Scientist: The target is a bacterial ribosomal protein bS18-alanine N-acetyltransferase: MIRRDMREVLDIEQEAFEFPWSDEDFTRCLRQRNCIGMVAEAGDSVVAFMIYELHRSRLHVLNFAVARSHRRYGIGTRMMEKLVGKLTPERRSRIVLEVRETNLPAQLFFRALGFRATSVLRDFYQDTTEDAYLMHYVSLGAAVGQPLPRRMAG

The starting nanobody, numbered sequentially, is: QVQLVESGGGLVQAGGSLRLSCAASGSDDSIYQMGWYRQAPGKQREVVATSNRTGRTNYADSVKGRFTISRDNDKNTVDLQMNNLKPEDTADYYCRAFTLDEDGYADDYWGQGTQVTVSS

A model of the two together, with the target as the first chain:
């Protein structure tokens, strides 16, 4: 993802979300060394983007959208599969993300890809005062069987 | 374990300003959202302002334009600059932090609160 992509990324963001990131939000995030942006292109046009963070043992998806004109062609699945392909059981073994409690299509999309909800973050989205579901995808070699127990500090 | 230490509360005249500060200590875990909440007597606790690790901020409608949240990721601090204070801002103010451990499991921490009183 390069500066030239930003206009098209902002257009997709504005189309996709009720409370979109601003240009400043994207710029601030991508200034960090561990923050990666990637795009999917159809011809010369950007049709999807993903912003994620590199951590020692996980990847954390911060933002992810597909242009309305290119939904239902599997672009979102292919981008997520590319991200899953970066996992290894010995290093970064999981992908973590948050989804609004009201965003059922996204919840179902991630669940179909093998993500599981591990906790509820109350009042995480302050624009609507709604909760987030924290979802994990764990690579096959890192965990098998039941989800790990949820942990909440009192 | 994360401990949140708040400071800066007190009594102030309407129209005045006050700066709250919160420092998180005691863990190397990623702190990916910090914020301020408040609870006035007889009311439910409400969000005032939040800031995530990348600098994205959100504000309650009642404080937009008057309050500014700022976060220092190096010091793990979050400050709330409160300008043009009104009697309706009188409340206990609480710092909150969401953390993730290295495996991506979340913890939720609250400070003990600091009282802000705005007099006419």
């Amino acid at each position: 993802m390069i500066r030239r992509d930003m206009r098209e990324v902002l257009d997709i963001e504005q189309e996709a979300f009720e409370f979109p990131w601003s240009d400043e939000d994207f710029t601030r995030c991508l200034r960090q060394r561990n923050c990666i942006g990637m795009v999917a292109e159809a011809g010369d046009s950007v049709v999807a983007f993903m912003i994620y963070e590199l951590h020692r043992s996980r990847l954390h998806v911060l933002n992810f959208a597909v242009a309305r004109s290119h939904r239902r062609y599997g672009i979102g699945t292919r981008m997520m599969e590319k991200l899953v392909g970066k996992l290894t059981p010995e290093r970064r073994s999981r992908i973590v993300l948050e989804v609004r409690e009201t965003n059922l299509p996204a919840q179902l999309f991630f669940r179909a890809l093998g993500f599981r909800a591990t906790s509820v973050l109350r009042d995480f989205y302050q624009d609507t005062t709604e909760d987030a579901y924290l979802m994990h995808y764990v690579s096959l070699g890192a965990a098998v069987g039941q989800p790990l127990p949820r942990r909440m500090a009192g | 374990q994360v401990q949140l230490v708040e400071s800066g509360g007190g009594l102030v005249q309407a129209g005045g300003s006050l700066r709250l500060s919160c420092a998180a200590s005691g863990s190397d875990d990623s702190i990916y959202q910090m914020g301020w909440y408040r609870q006035a007597p007889g009311k439910q606790r409400e969000v005032v302002a939040t800031s995530n690790r990348t600098g994205r901020t959100n504000y309650a409608d009642s404080v937009k334009g008057r309050f500014t949240i700022s976060r220092d990721n190096d010091k793990n601090t979050v400050d709330l600059q409160m300008n043009n204070l009104k009697p309706e801002d009188t409340a206990d103010y609480y710092c909150r932090a969401f953390t993730l451990d290295e495996d991506g499991y979340a913890d939720d921490y609250w400070g003990q609160g600091t009282q802000v009183t705005v007099s006419s």

Colleague: All structures and outcomes here are computed predictions, plausible but unconfirmed by measurement.

Scientist: What does E102V+Y105N do? In CDR3, E102 forms a salt bridge with target R56 and hydrogen-bonds along target R56 to R58, while Y105 rests on target T118 and H136.

Colleague: The pair is expected to reduce affinity, so the start remains the reference. No reliable pose emerges, and neither mutation can be blamed individually.

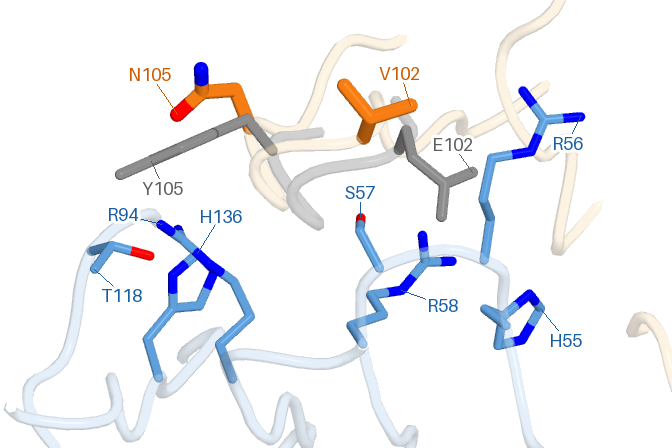
E102V+Y105N near target R56, S57, T118 and H136, with old side chains gray, new ones orange and target residues blue. Here and below, any dashes link polar atoms that lie close in one sampled model; the discussion ignores those that don't recur across predictions.

Scientist: And Q33V? This CDR1 glutamine hydrogen-bonds to the backbone of target F124.

Colleague: It is predicted to impair binding. The pose is uncertain, but valine's side chain cannot make that bond, which may explain the loss.

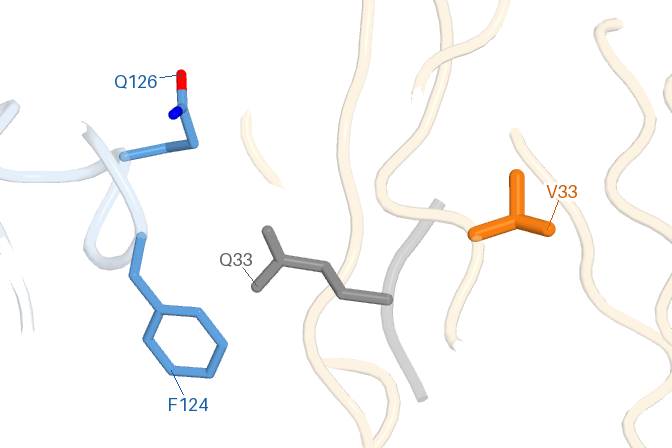
Q33V beside target F124 and Q126.

Scientist: G104 in CDR3 bonds through its backbone to target H136. What about G104A?

Colleague: That comes out behind in the prediction, with no dependable placement. Perhaps the loop needs glycine's flexibility, or lacks room for a methyl group.

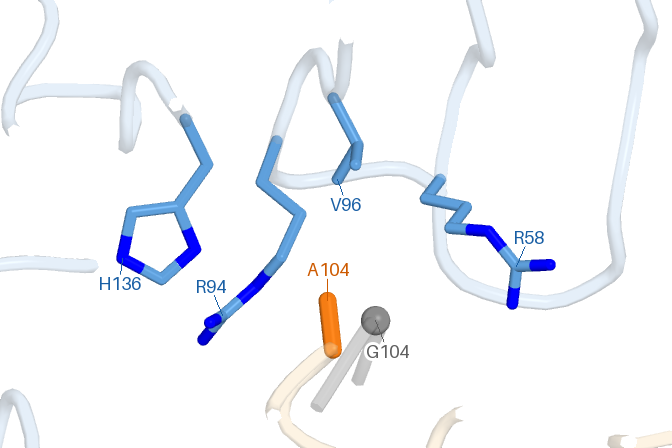
G104A with target R94, V96 and H136.

Scientist: How does T50Y fare in CDR2, where threonine lies against target Q126?

Colleague: Predicted binding is about the same, so T50 stays. Tyrosine keeps the contact and adds a hydrogen bond to that glutamine's backbone, without apparent benefit.

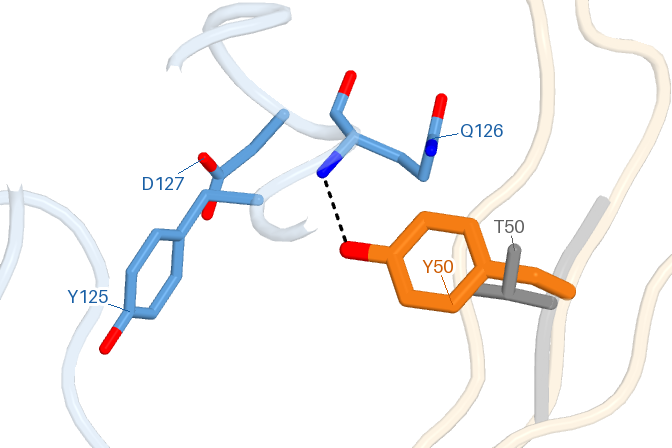
T50Y beside target Q126 and D127.

Scientist: Take N58Y+D103N. Binder N58 in CDR2 touches target Q126, and D103 in CDR3 leans on target R94.

Colleague: Together they are expected to enhance affinity, and become the reference. Y58 spans target Q126 and D127, while N103 only grazes R94 and its surroundings. The broader ring or the removed charge could be responsible.

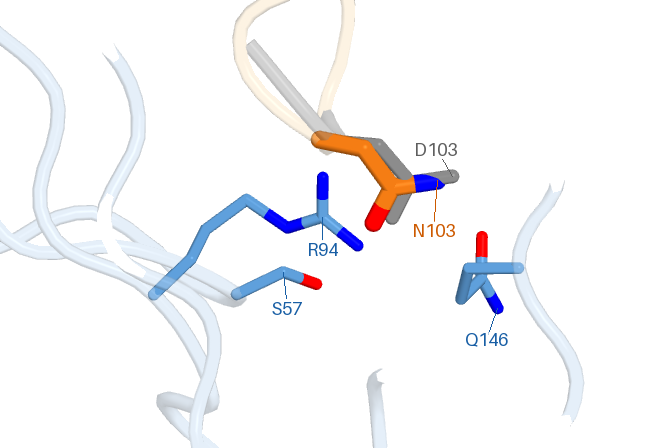
D103N with target S57, R94 and Q146.

Scientist: D107 in CDR3 forms a salt bridge with target R151. What happens with D107V?

Colleague: It is expected to hurt badly, and yields no trustworthy pose. Valine probably gives up the charge pair while being too short to offer much packing in return.

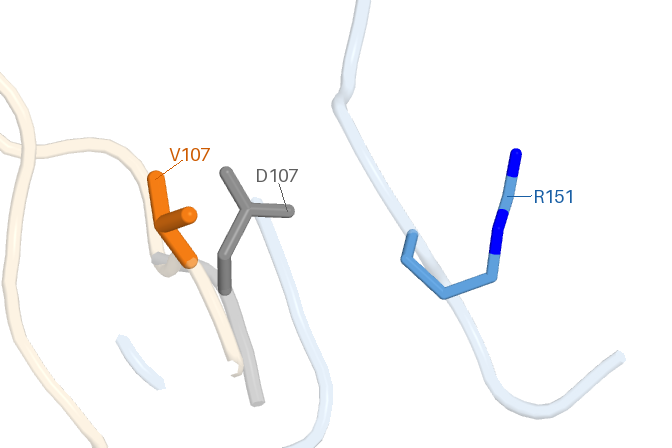
D107V beside target R151.

Scientist: And binder R56H? This CDR2 arginine bonds to the backbone of target F19 and P20, lies against W21 and pairs with D25.

Colleague: The prediction puts it behind. Histidine hydrogen-bonds to target D25 but loses the other partners, although binder Q33 gains a bond to target F124's backbone. Arginine's reach and charge seem to matter.

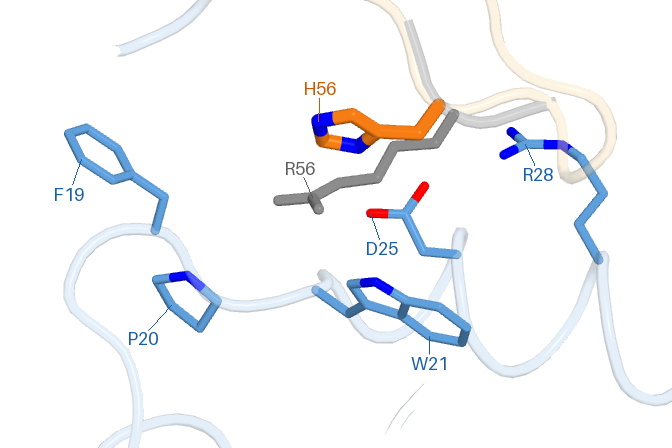
Binder R56H with target F19, P20, W21 and D25.

Scientist: What about R56S+D108K, changing that same arginine and a CDR3 aspartate that just brushes target R151?

Colleague: This is predicted to impair binding severely, with no convincing pose. Serine cannot span arginine's contacts, and lysine might repel target R151, but their effects cannot be separated.

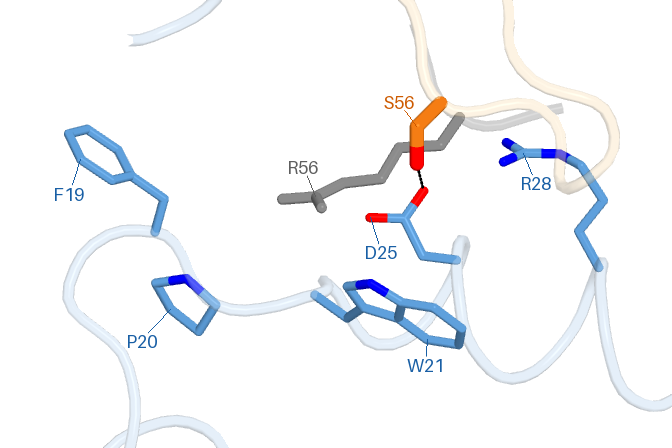
Binder R56S with target F19, P20, W21 and D25.

Scientist: Y32 in CDR1 sits against target H60, E98 and F124. How does Y32M do?

Colleague: It comes out ahead in the prediction and joins the reference. Methionine contacts target H60 and L121, its flexible, nonpolar chain perhaps fitting better than a rigid ring. Binder S30, Q33 and E102 also gain hydrogen bonds, while Y105 loses one.

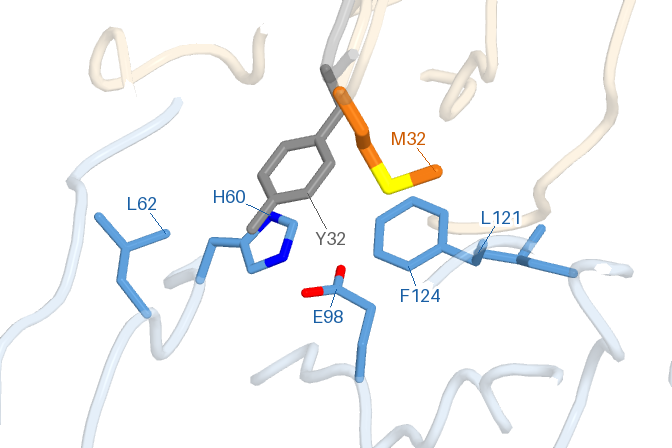
Y32M among target H60, E98, L121 and F124.

Scientist: Consider R56N+Y105F. Binder R56 holds target F19, P20, W21 and D25, and Y105 now rests on target T118, P149 and R150.

Colleague: Affinity is expected to fall sharply. Asparagine merely skims target W21, D25 and R28, whereas phenylalanine keeps tyrosine's packing and adds H136. Losing arginine is the likelier cause, given R56H, though the missing hydroxyl may contribute.

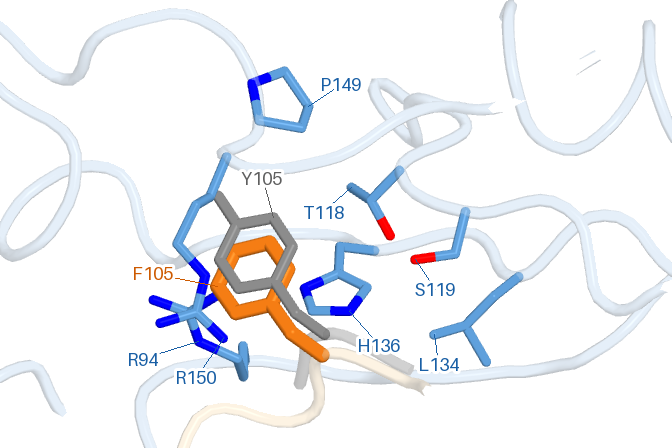
Y105F with target T118, H136, P149 and R150.

Scientist: And D107Y? In the current reference, that aspartate makes only glancing contact with target M152.

Colleague: It is predicted to improve binding and is carried forward. Tyrosine lies along target R150, R151 and M152, with some bonds shifting elsewhere. A large ring can probably cover this stretch as valine could not, although valine also replaced an aspartate that was then salt-bridged.

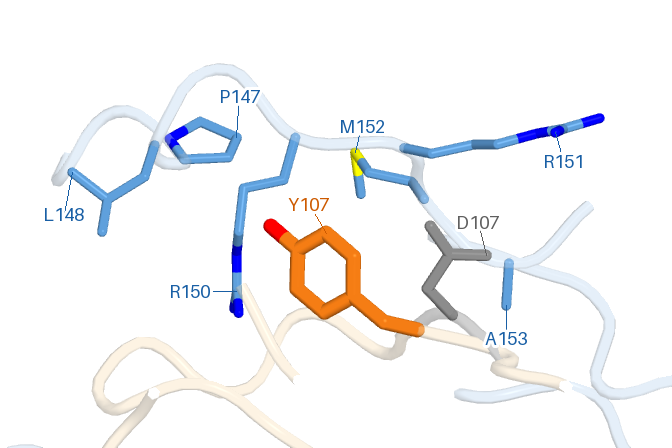
D107Y beside target R150, R151 and M152.

Scientist: Binder Y58 covers target Q126 and D127. What does Y58R change?

Colleague: The predicted outcome is level, and tyrosine stays. Arginine contacts target Q126 and T129 and bonds to the T128 backbone. Lost contacts at binder S30, Q33 and L100 may offset that.

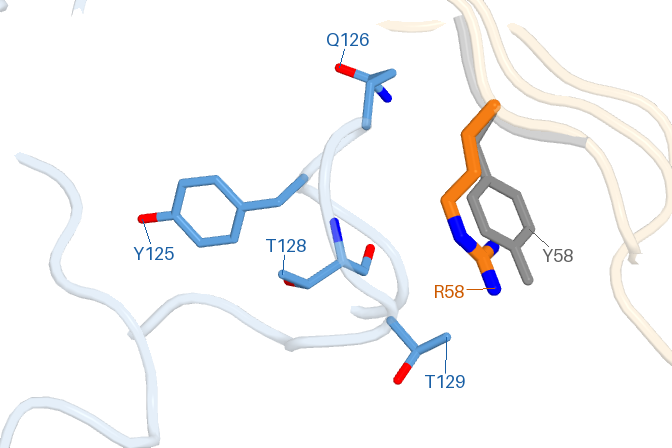
Y58R near target Q126, T128 and T129, with the old binder laid onto the new pose.

Scientist: How about E102L? The glutamate now hydrogen-bonds to target S57 and, through its backbone, to target R58.

Colleague: It is expected neither to help nor to hurt, so E102 remains. Leucine makes a backbone bond to target S57 and touches L148, while neighboring contacts rearrange. The charge appears dispensable in this setting.

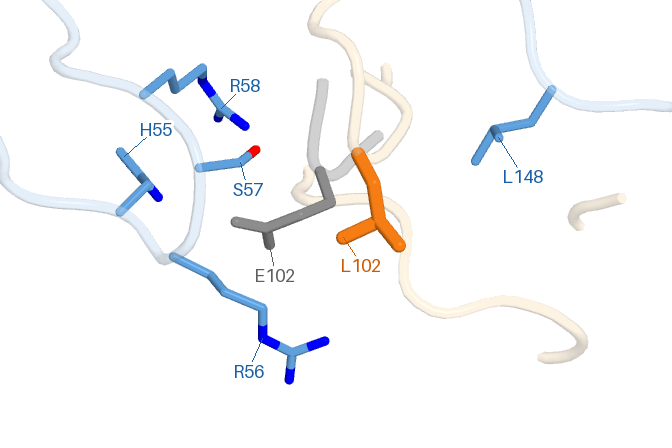
E102L with target S57, R58 and L148.

Scientist: T54 in CDR2 touches target W21, and its backbone bonds to target R28. What about T54I?

Colleague: That is expected to help, and enters the reference. Isoleucine keeps both contacts and also reaches target C29. A larger nonpolar side chain plausibly suits the tryptophan and cysteine better.

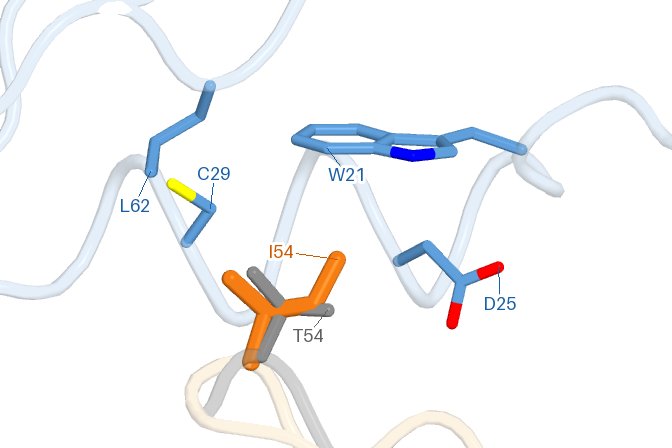
T54I with target W21, D25 and C29.

Scientist: And Y58N+G104L? Binder Y58 rests on target Q126 and D127, and G104 has its backbone bond to target H136.

Colleague: The variant falls far behind in the prediction. Asparagine contacts only target Q126. Leucine presses against target R58, R94, V96 and H136 without the backbone bond, and binder Q33, T50 and D101 lose hydrogen bonds too. Crowding would fit the G104A result, but either mutation could contribute.

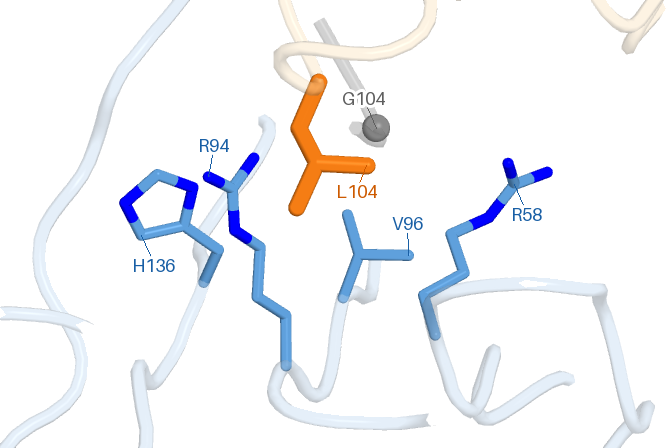
G104L among target R58, R94, V96 and H136.

Scientist: What does Y58G do by itself to that contact with target Q126 and D127?

Colleague: It is expected to reduce affinity. Glycine hardly reaches target Q126, and binder M32 trades target E98, L121 and F124 for H60. Since tyrosine and arginine fare alike, a substantial side chain may help hold the binder in position.

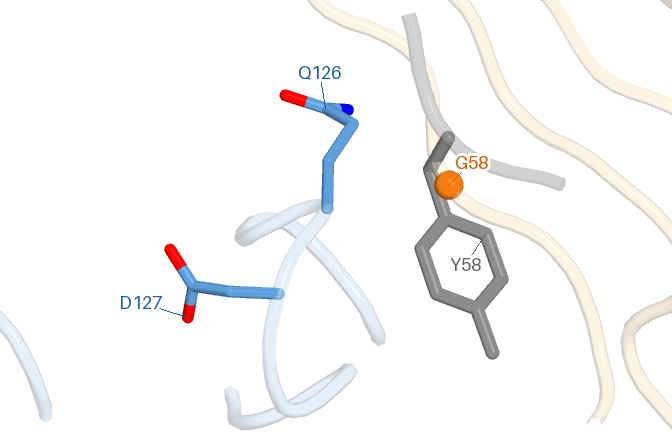
Y58G beside target Q126 and D127.

Scientist: Which design is best overall?

Colleague: The one carrying Y32M+T54I+N58Y+D103N+D107Y, which comes out far ahead of the start, with a confidently predicted interface: QVQLVESGGGLVQAGGSLRLSCAASGSDDSIMQMGWYRQAPGKQREVVATSNRIGRTYYADSVKGRFTISRDNDKNTVDLQMNNLKPEDTADYYCRAFTLDENGYAYDYWGQGTQVTVSS

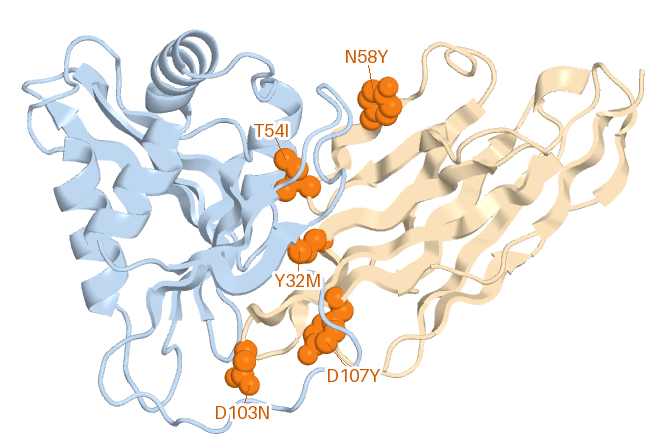
The final complex, with the target pale blue, the binder pale orange and side chains differing from the start as orange spheres.

Scientist: So what does this target want from a binder?

Colleague: The predictions favor arginine at binder position 56, reaching target F19, P20, W21 and D25, with nonpolar I54 nearby against target W21 and C29. They favor flexible, nonpolar M32 by target L121 and F124, hydrogen-bonding Q33 at target F124 and Q126, and a large side chain at binder position 58 over target Q126. In CDR3, they favor glycine at 104 against target H136 and tyrosine at 107 along target R150 to M152. Y105 and N103 belong to the best design, though neither is assessed alone.

Binder positions 50 and 102 tolerate tyrosine and leucine, respectively, without predicted gain. The changes to avoid are shortening binder R56, enlarging G104, stripping position 58 to glycine, and placing valine at 33 or 107.